Designing an antibody Fv against ribosomal protein bL21

The target is large ribosomal subunit protein bL21 from Planctomycetota: MYAVIDDRGHQYKVAQGDRFDVQLMDLADGQDRIEFNRILLVGDTGSAPKVGTPVVAGAKVTAKILERLKGDKITIQKFRRRKNYRRKTGHRQQYLRLEVESITG

The starting Fv, with its heavy chain (HC) and light chain (LC) each numbered sequentially: VH: QVQLQQPGAEVVKPGASVRLSCKASGYTFTRYSINWVKQRPGQGLEWIGNIDPGDGYTNHNEKFKSKATLTADTSSSTAYMQLSSLTSDDSAVYYCARMPFGGSSKKYWGQGTTLTVSS VL: DVQMTQSPASLSVSVGETVTITCRASENIYKFLAWYQQKQGKSPQLLVYAASKLAAGVPSRFSGSGSGTQYSLKINSLQSEDFGSYYCQHSYILPYTFGSGTKLEIK

Predicted complex (target, then binder):
């Protein structure tokens, strides 16, 4: 069984146990799971996939948060000679690295 | 019960490389990252980095990115850390540990390997 | 990166006293904080996870508290086996970092 998640304009094809990275989102205190409810497609071997219009009603994917991380640091050594160009030091996007626990649909 | 087994000691010469091992048992090896931590004598703890054995994905503390190479062998449930270009500053106890994200109680440590870099 | 500021660096106290160790994070870590005890020559042992939850087998004289950027470990009625070093550690965002440690010594 696999699903296609739509998360904030990005699409992820996932099966149970897959790792994938998503854009940072706010977490509640102690939150270690994320539930995705915008599921565009749910597929399984031996049957026709359920295709959403635009989403598959009742489908969800639950993922365990593995880590919160920063993307690769941009090296700005050649920009450091411009004293007014310091904003790029430490500019890194943050992501959540996830593991799919369950797919319902 | 979860166990992370490490050799007790390693002695190496300056300039050499060493590969430290961490054998996991008591859980599904691919479900949790293995973290590596350095502790110099009489000093605190420094996180080096981790590896997700499920797909080989690694993260490093920037300080250690050129020093440490992290790998995992899922067939033997063993994580490895290779330390290169050894100096006396690398003499320390090195721990492997499970340190899951957030507020998980599933935090487990190996007994540590004492690395001595001596000429 | 999140910086952990731990205090005090050392304490000299008697059995039976109550001690408090503090950690300040440089940003909100959402209670993703652990406390470890480390006896000399041994690996760190988990005392507290999720800021305030006791690990299995940890005596009730230990307690953790805090939220946001401010966290504390309290040891009531100190016992002789409690001497050693204590570290906080956040597991909020990589890289993970530890407090500088608190050495708890017999007065």
């Amino acid at each position: 069984m696999y699903a296609v998640i739509d998360d904030r304009g990005h699409q992820y094809k996932v099966a149970q146990g897959d790792r994938f990275d998503v854009q940072l989102m706010d977490l509640a205190d102690g939150q270690d799971r994320i539930e995705f409810n915008r599921i565009l497609l749910v597929g399984d071997t031996g049957s026709a996939p359920k295709v959403g219009t635009p989403v598959v009603a009742g489908a969800k994917v639950t993922a365990k948060i593995l880590e919160r991380l920063k993307g690769d640091k941009i090296t700005i050594q050649k920009f450091r000679r411009r004293k007014n160009y310091r904003r790029k030091t430490g500019h890194r996007q943050q992501y959540l690295r996830l593991e799919v626990e369950s797919i319902t649909g | 019960q979860v166990q992370l087994q490490q050799p007790g000691a390693e002695v190496v010469k300056p300039g050499a490389s060493v590969r430290l091992s961490c054998k996991a048992s008591g859980y599904t090896f691919t479900r949790y990252s293995i973290n590596w931590v350095k502790q110099r004598p009489g000093q605190g703890l420094e996180w080096i980095g981790n590896i997700d054995p499920g797909d080989g994905y690694t993260n490093h503390n920037e300080k250690f990115k050129s020093k440490a190479t992290l790998t995992a062998d899922t067939s033997s449930s063993t994580a490895y850390m290779q330390l290169s270009s050894l100096t006396s500053d690398d003499s320390a106890v090195y721990y492997c540990a499970r340190m899951p994200f957030g507020g998980s109680s599933k935090k487990y440590w190996g007994q540590g390997t004492t690395l001595t870099v001596s000429s | 990166d999140v910086q952990m500021t731990q205090s005090p660096a050392s304490l000299s106290v008697s059995v039976g006293e109550t001690v408090t160790i503090t950690c300040r994070a440089s940003e909100n870590i959402y209670k993703f904080l652990a406390w470890y005890q480390q006896k000399q020559g041994k690996s760190p042992q988990l005392l507290v996870y999720a800021a305030s939850k006791l690990a299995a087998g940890v005596p009730s004289r230990f307690s953790g508290s805090g939220s946001g950027t401010q966290y504390s470990l309290k040891i009531n009625s100190l016992q002789s086996e409690d001497f050693g070093s204590y570290y906080c550690q956040h597991s909020y965002i990589l890289p993970y970092t530890f407090g500088s440690g608190t050495k708890l010594e017999i007065k």

Every structure and binding effect here is inferred by computation, not observed.

1. Could you tell me whether HC Y32E improves the predicted affinity of the starting design? No, it drops. HC Y32, in CDR-H1, only grazes target K64. Glutamate might seem a natural partner for lysine, but the variant cannot be placed confidently on the target, so there is no evidence that they pair. The starting design remains the template, the best design so far.

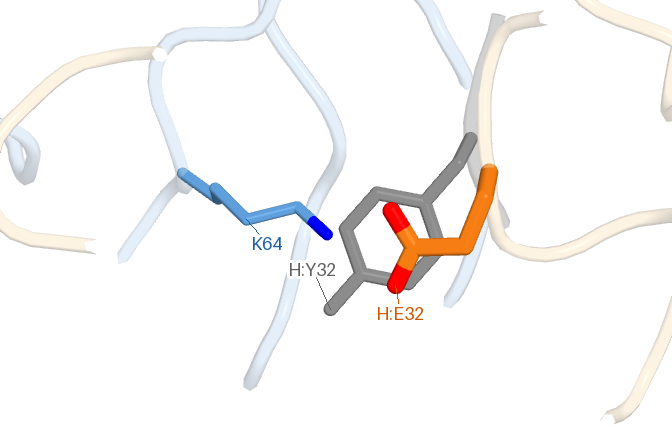
HC Y32E near target K64, overlaid on the template's pose, with the old side chain gray, the new one orange and target residues blue. Only one of the repeated predictions is pictured each time, with dashes for its possible hydrogen bonds; the description keeps to bonds found in a majority of the models.

2. Does LC L94F leave predicted binding better or worse than the template's? Worse. LC L94, in CDR-L3, lies against target E67 and L69 and makes a backbone-to-backbone hydrogen bond with target R68. The variant's pose is uncertain, but a rigid ring may fit poorly where the two backbones run so close. Leucine stays.

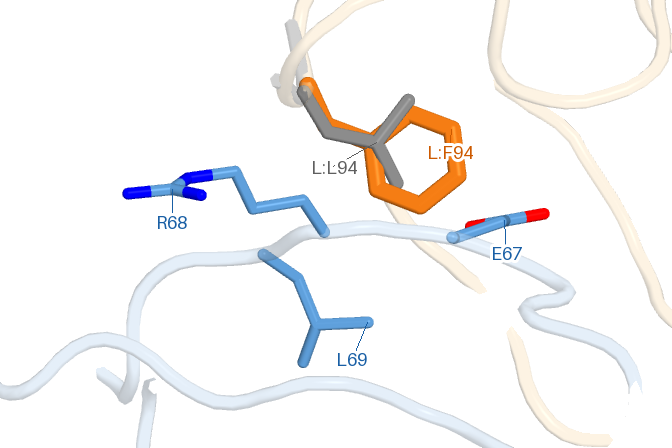
LC L94F overlaid on the template's pose, with target E67, R68 and L69.

3. Would HC S33D + HC Y57T + HC F101V be expected to bind less well than the template? Yes, far less well, and without a reliable pose. HC F101 in CDR-H3 covers target L27 and I65 through R68, while HC Y57 in CDR-H2 rests on target R97. Both rings give way to small side chains, and HC D33 in CDR-H1 brings negative charge near target E67. Any of these could contribute, and all are dropped.

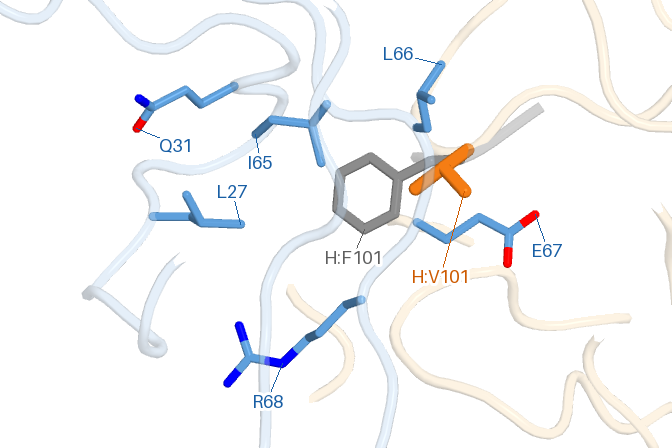
HC F101V overlaid on the template's pose, with target L27, Q31 and I65 through R68.

4. Does HC G54D raise the predicted affinity? No, it falls. HC G54, in CDR-H2, just brushes target R19, which already has a salt bridge to HC D52. With HC D55 also close, another acid may crowd the loop with negative charge, though no dependable pose confirms this. The template is unchanged.

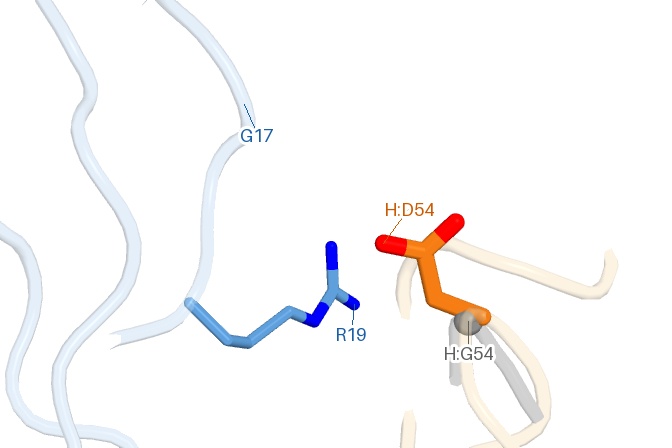
HC G54D overlaid on the template's pose, with target G17 and R19.

5. Is predicted binding better or worse with HC S33N + LC F32Y? Far worse. HC S33 hardly reaches target E67, and LC F32 in CDR-L1 sits against target G30. Both mutations are modest, adding an amide and a hydroxyl. The model cannot settle on a pose, so the contacts neither explain the loss nor assign it to one mutation. The pair is discarded.

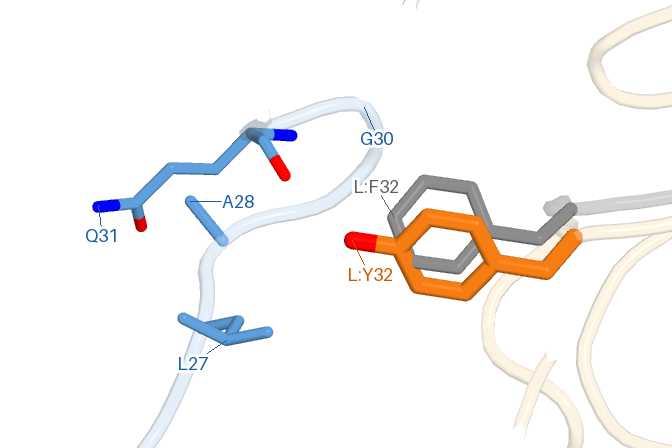
LC F32Y overlaid on the template's pose, with target L27, A28, G30 and Q31.

6. Would HC G54D + LC Y30R bind less well than the template in the model? Yes, far less well. LC Y30, in CDR-L1, skims target loop residues L27, D29 and G30. Arginine could in principle pair with target D29, but no trustworthy pose emerges. HC G54D was unfavorable alone, and the arginine does not rescue it. Neither is kept.

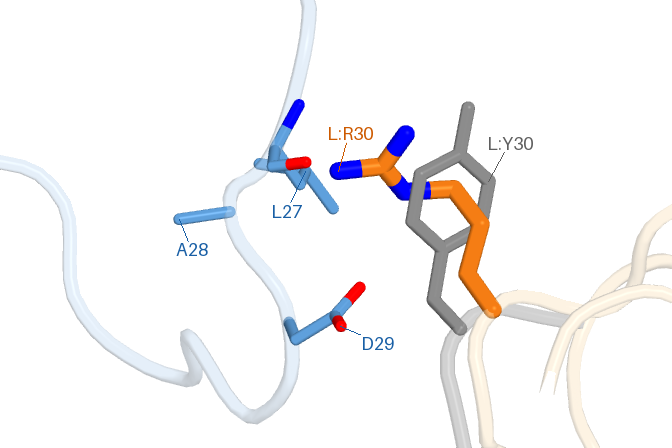
LC Y30R overlaid on the template's pose, with target L27, A28 and D29.

7. Can you say whether HC F101G + LC Y92L improves the computed affinity? No, it drops sharply, and the pose is unresolved. Glycine removes the ring that spans five target residues and makes CDR-H3 more flexible. In CDR-L3, LC Y92 packs against and hydrogen-bonds to target R68, and leucine has no hydroxyl for such a bond. Their separate effects cannot be read here, and the template stands.

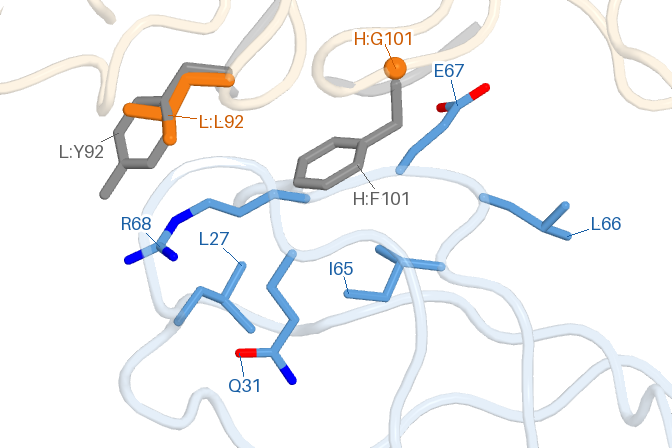
HC F101G + LC Y92L overlaid on the template's pose, with target L27, Q31 and I65 through R68.

8. Does HC D55E + HC Y57F + LC Y92R make predicted binding better or worse? Far worse, with no credible pose. HC D55 forms a salt bridge with target R97, and HC Y57 leans on the same arginine. Lengthening the acid and removing the hydroxyl may disturb that arrangement, while LC R92 would put a positive charge beside target R68. All three are set aside.

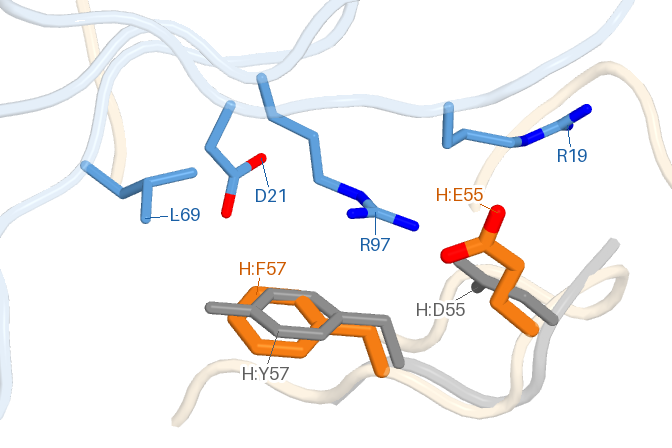
HC D55E + HC Y57F overlaid on the template's pose, with target R19, D21, L69 and R97.

9. Would HC N59R be predicted to bind less well than the template? No, about as well. HC N59, in CDR-H2, has only slight contact with target L69, whereas the longer arginine packs against it. Added contact brings no clear benefit here, so the template keeps asparagine.

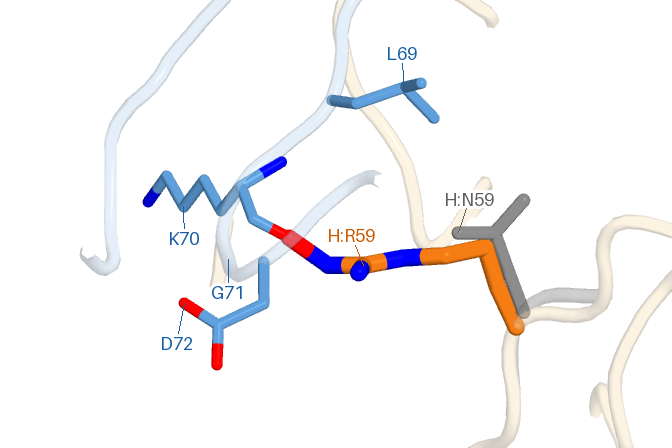
HC N59R with target L69, K70, G71 and D72, the old binder overlaid on the new pose.

10. Does HC R31W + HC G54W + LC Y30N improve the predicted affinity? No, it declines. The CDR-H1 mutation removes a positive charge near target K64, which sounds helpful. But two bulky tryptophans must now be accommodated, one beside target R19, and a smaller side chain faces the target loop around D29. Without a firm pose the cause stays open, and none is retained.

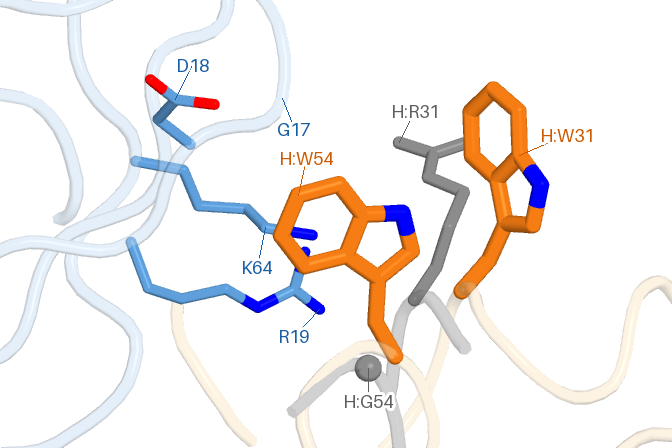
HC R31W + HC G54W overlaid on the template's pose, with target G17, D18, R19 and K64.

11. Is modelled binding better or worse with HC G54Y + LC Y30R? Better. HC Y54 packs against target R19, which glycine scarcely reached, and aromatic rings suit arginine's flat charged group. LC R30 forms a salt bridge with target D29, a hydrogen bond to the backbone of target L27 and a backbone-to-backbone bond with target G30. The same arginine fared badly alongside HC G54D, so the choice at HC 54 seems to matter. This variant becomes the template.

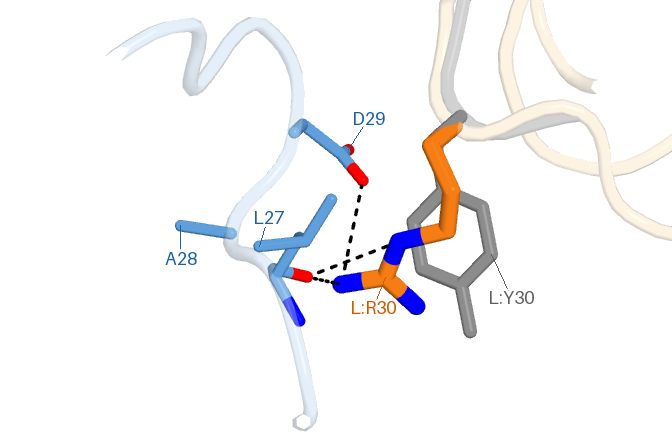
LC Y30R with target L27, A28 and D29.

12. Would HC S33K + LC F32L + LC Y92W be expected to bind less well than this template? Yes, far less well. HC K33 gains a salt bridge with target E67 and a hydrogen bond to the backbone of target L66, and LC L32 still meets target G30. However, LC W92 packs on target R68 without tyrosine's hydrogen bond, HC F101 loses target L27 and R68, and LC R30 loses its salt bridge. An attractive new charge pair apparently cannot offset the wider rearrangement, and the mutations are dropped.

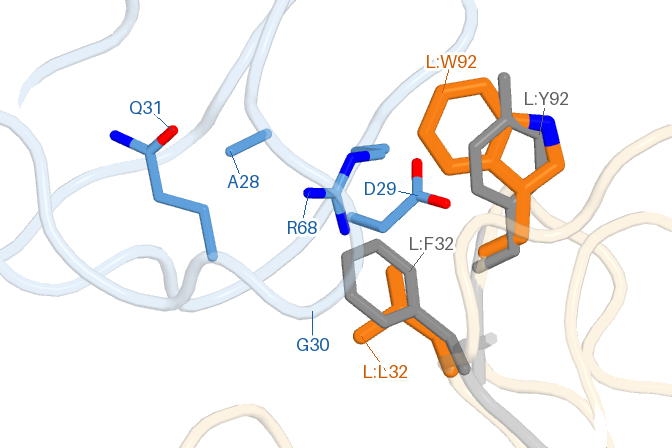
LC F32L + LC Y92W with target A28 through Q31 and R68.

13. Could you tell me whether LC Y92L improves the predicted affinity? Yes, it does. Leucine keeps the packing against target R68 and gives up the hydrogen bond, so that bond appears dispensable. The gain may arise elsewhere: HC R31 adds a salt bridge with target E101 and a backbone hydrogen bond with target K64, and HC Y54 bonds to the backbone of target G17. CDR-L1 loses contacts with target D29 and G30. The result also casts suspicion on HC F101G in variant 7, although that template differed. Leucine is carried forward.

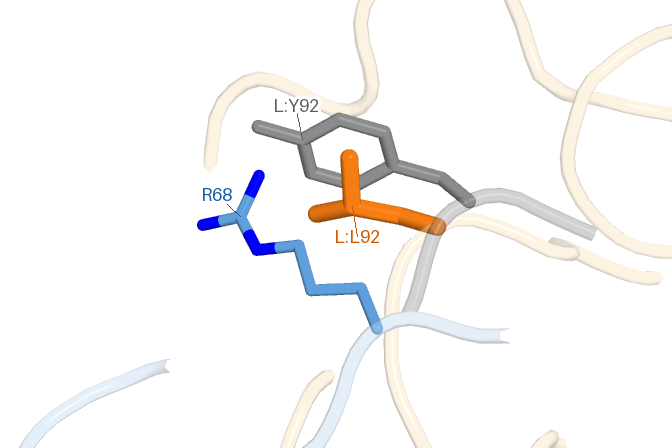
LC Y92L with target R68.

14. Does HC S33N + HC F101Y + LC R30Y leave predicted binding better or worse? Better. HC N33 hydrogen-bonds to target E67, as does LC Y96, while HC N59 stops doing so. HC Y101 trades target L27 for L66, covering I65 through R68, and HC G103 gains a backbone bond with target G30. Restoring LC Y30 gives up the salt bridge to target D29. No single mutation can take the credit, and since HC S33N also appeared in variant 5, its value may depend on its neighbors. All three enter the template.

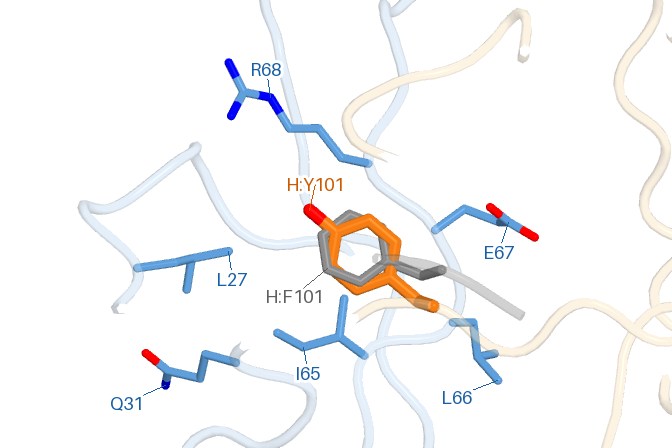
HC F101Y with target L27, Q31 and I65 through R68.

15. Would HC Y32L + LC L94V bind less well than the template, by prediction? Yes, far less well. HC L32, like the tyrosine, only grazes target K64, but neighboring HC R31 loses its bonds to target K64 and E101. Perhaps the ring helps hold CDR-H1 in shape, which would also fit variant 1. LC V94 keeps the backbone bond to target R68, but packs on target L69 instead of E67. Neither mutation is kept.

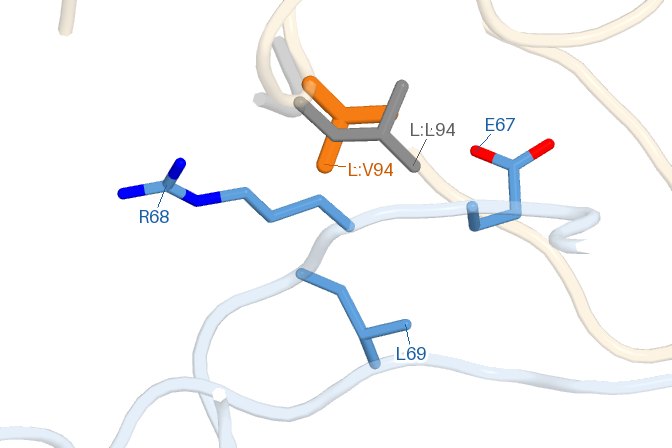
LC L94V with target E67, R68 and L69.

The best design overall is variant 14, which differs from the start by HC S33N + HC G54Y + HC F101Y + LC Y92L. It is predicted to bind far better than the start, with moderate confidence in the modelled interface.

Its sequence is: VH: QVQLQQPGAEVVKPGASVRLSCKASGYTFTRYNINWVKQRPGQGLEWIGNIDPYDGYTNHNEKFKSKATLTADTSSSTAYMQLSSLTSDDSAVYYCARMPYGGSSKKYWGQGTTLTVSS VL: DVQMTQSPASLSVSVGETVTITCRASENIYKFLAWYQQKQGKSPQLLVYAASKLAAGVPSRFSGSGSGTQYSLKINSLQSEDFGSYYCQHSLILPYTFGSGTKLEIK

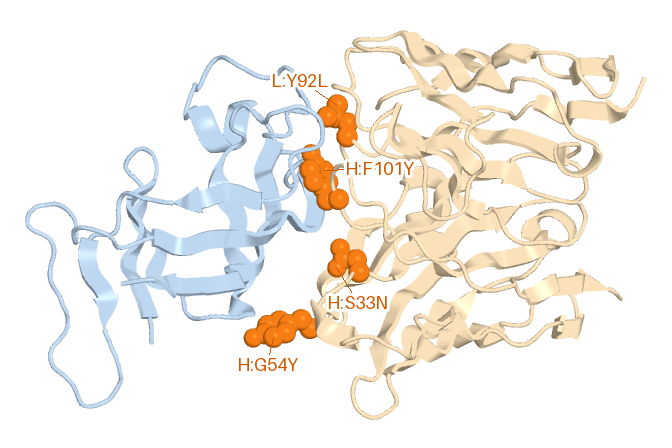
The final complex, with the target pale blue, the binder pale orange and side chains that differ from the start as orange spheres.

What does this target want from a binder? The predictions favor broad coverage of its strand from I65 to K70. That means an aromatic ring at HC 101, leucine at LC 92, isoleucine at LC 93, and leucine at LC 94, whose backbone pairs with target R68. Target E67 is met by neutral hydrogen-bond donors at HC N33, HC N50 and LC Y96.

At target R19 and R97, the predictions favor aspartates at HC 52 and 55 with tyrosines at HC 54 and 57. HC R31 reaches target E99 and E101, while LC K31, LC F32 and HC G103 meet the target loop at D29 and G30, where a salt bridge appears optional.

The predictions argue against extra acids at HC 32 or 54 and against replacing LC L94 with phenylalanine. Shrinking HC 101, replacing LC F32, putting a charge at HC 33, or placing arginine or tryptophan at LC 92 also look unfavorable, though these appeared only in combinations. A new contact seems worth having only when the rest of the interface stays well seated.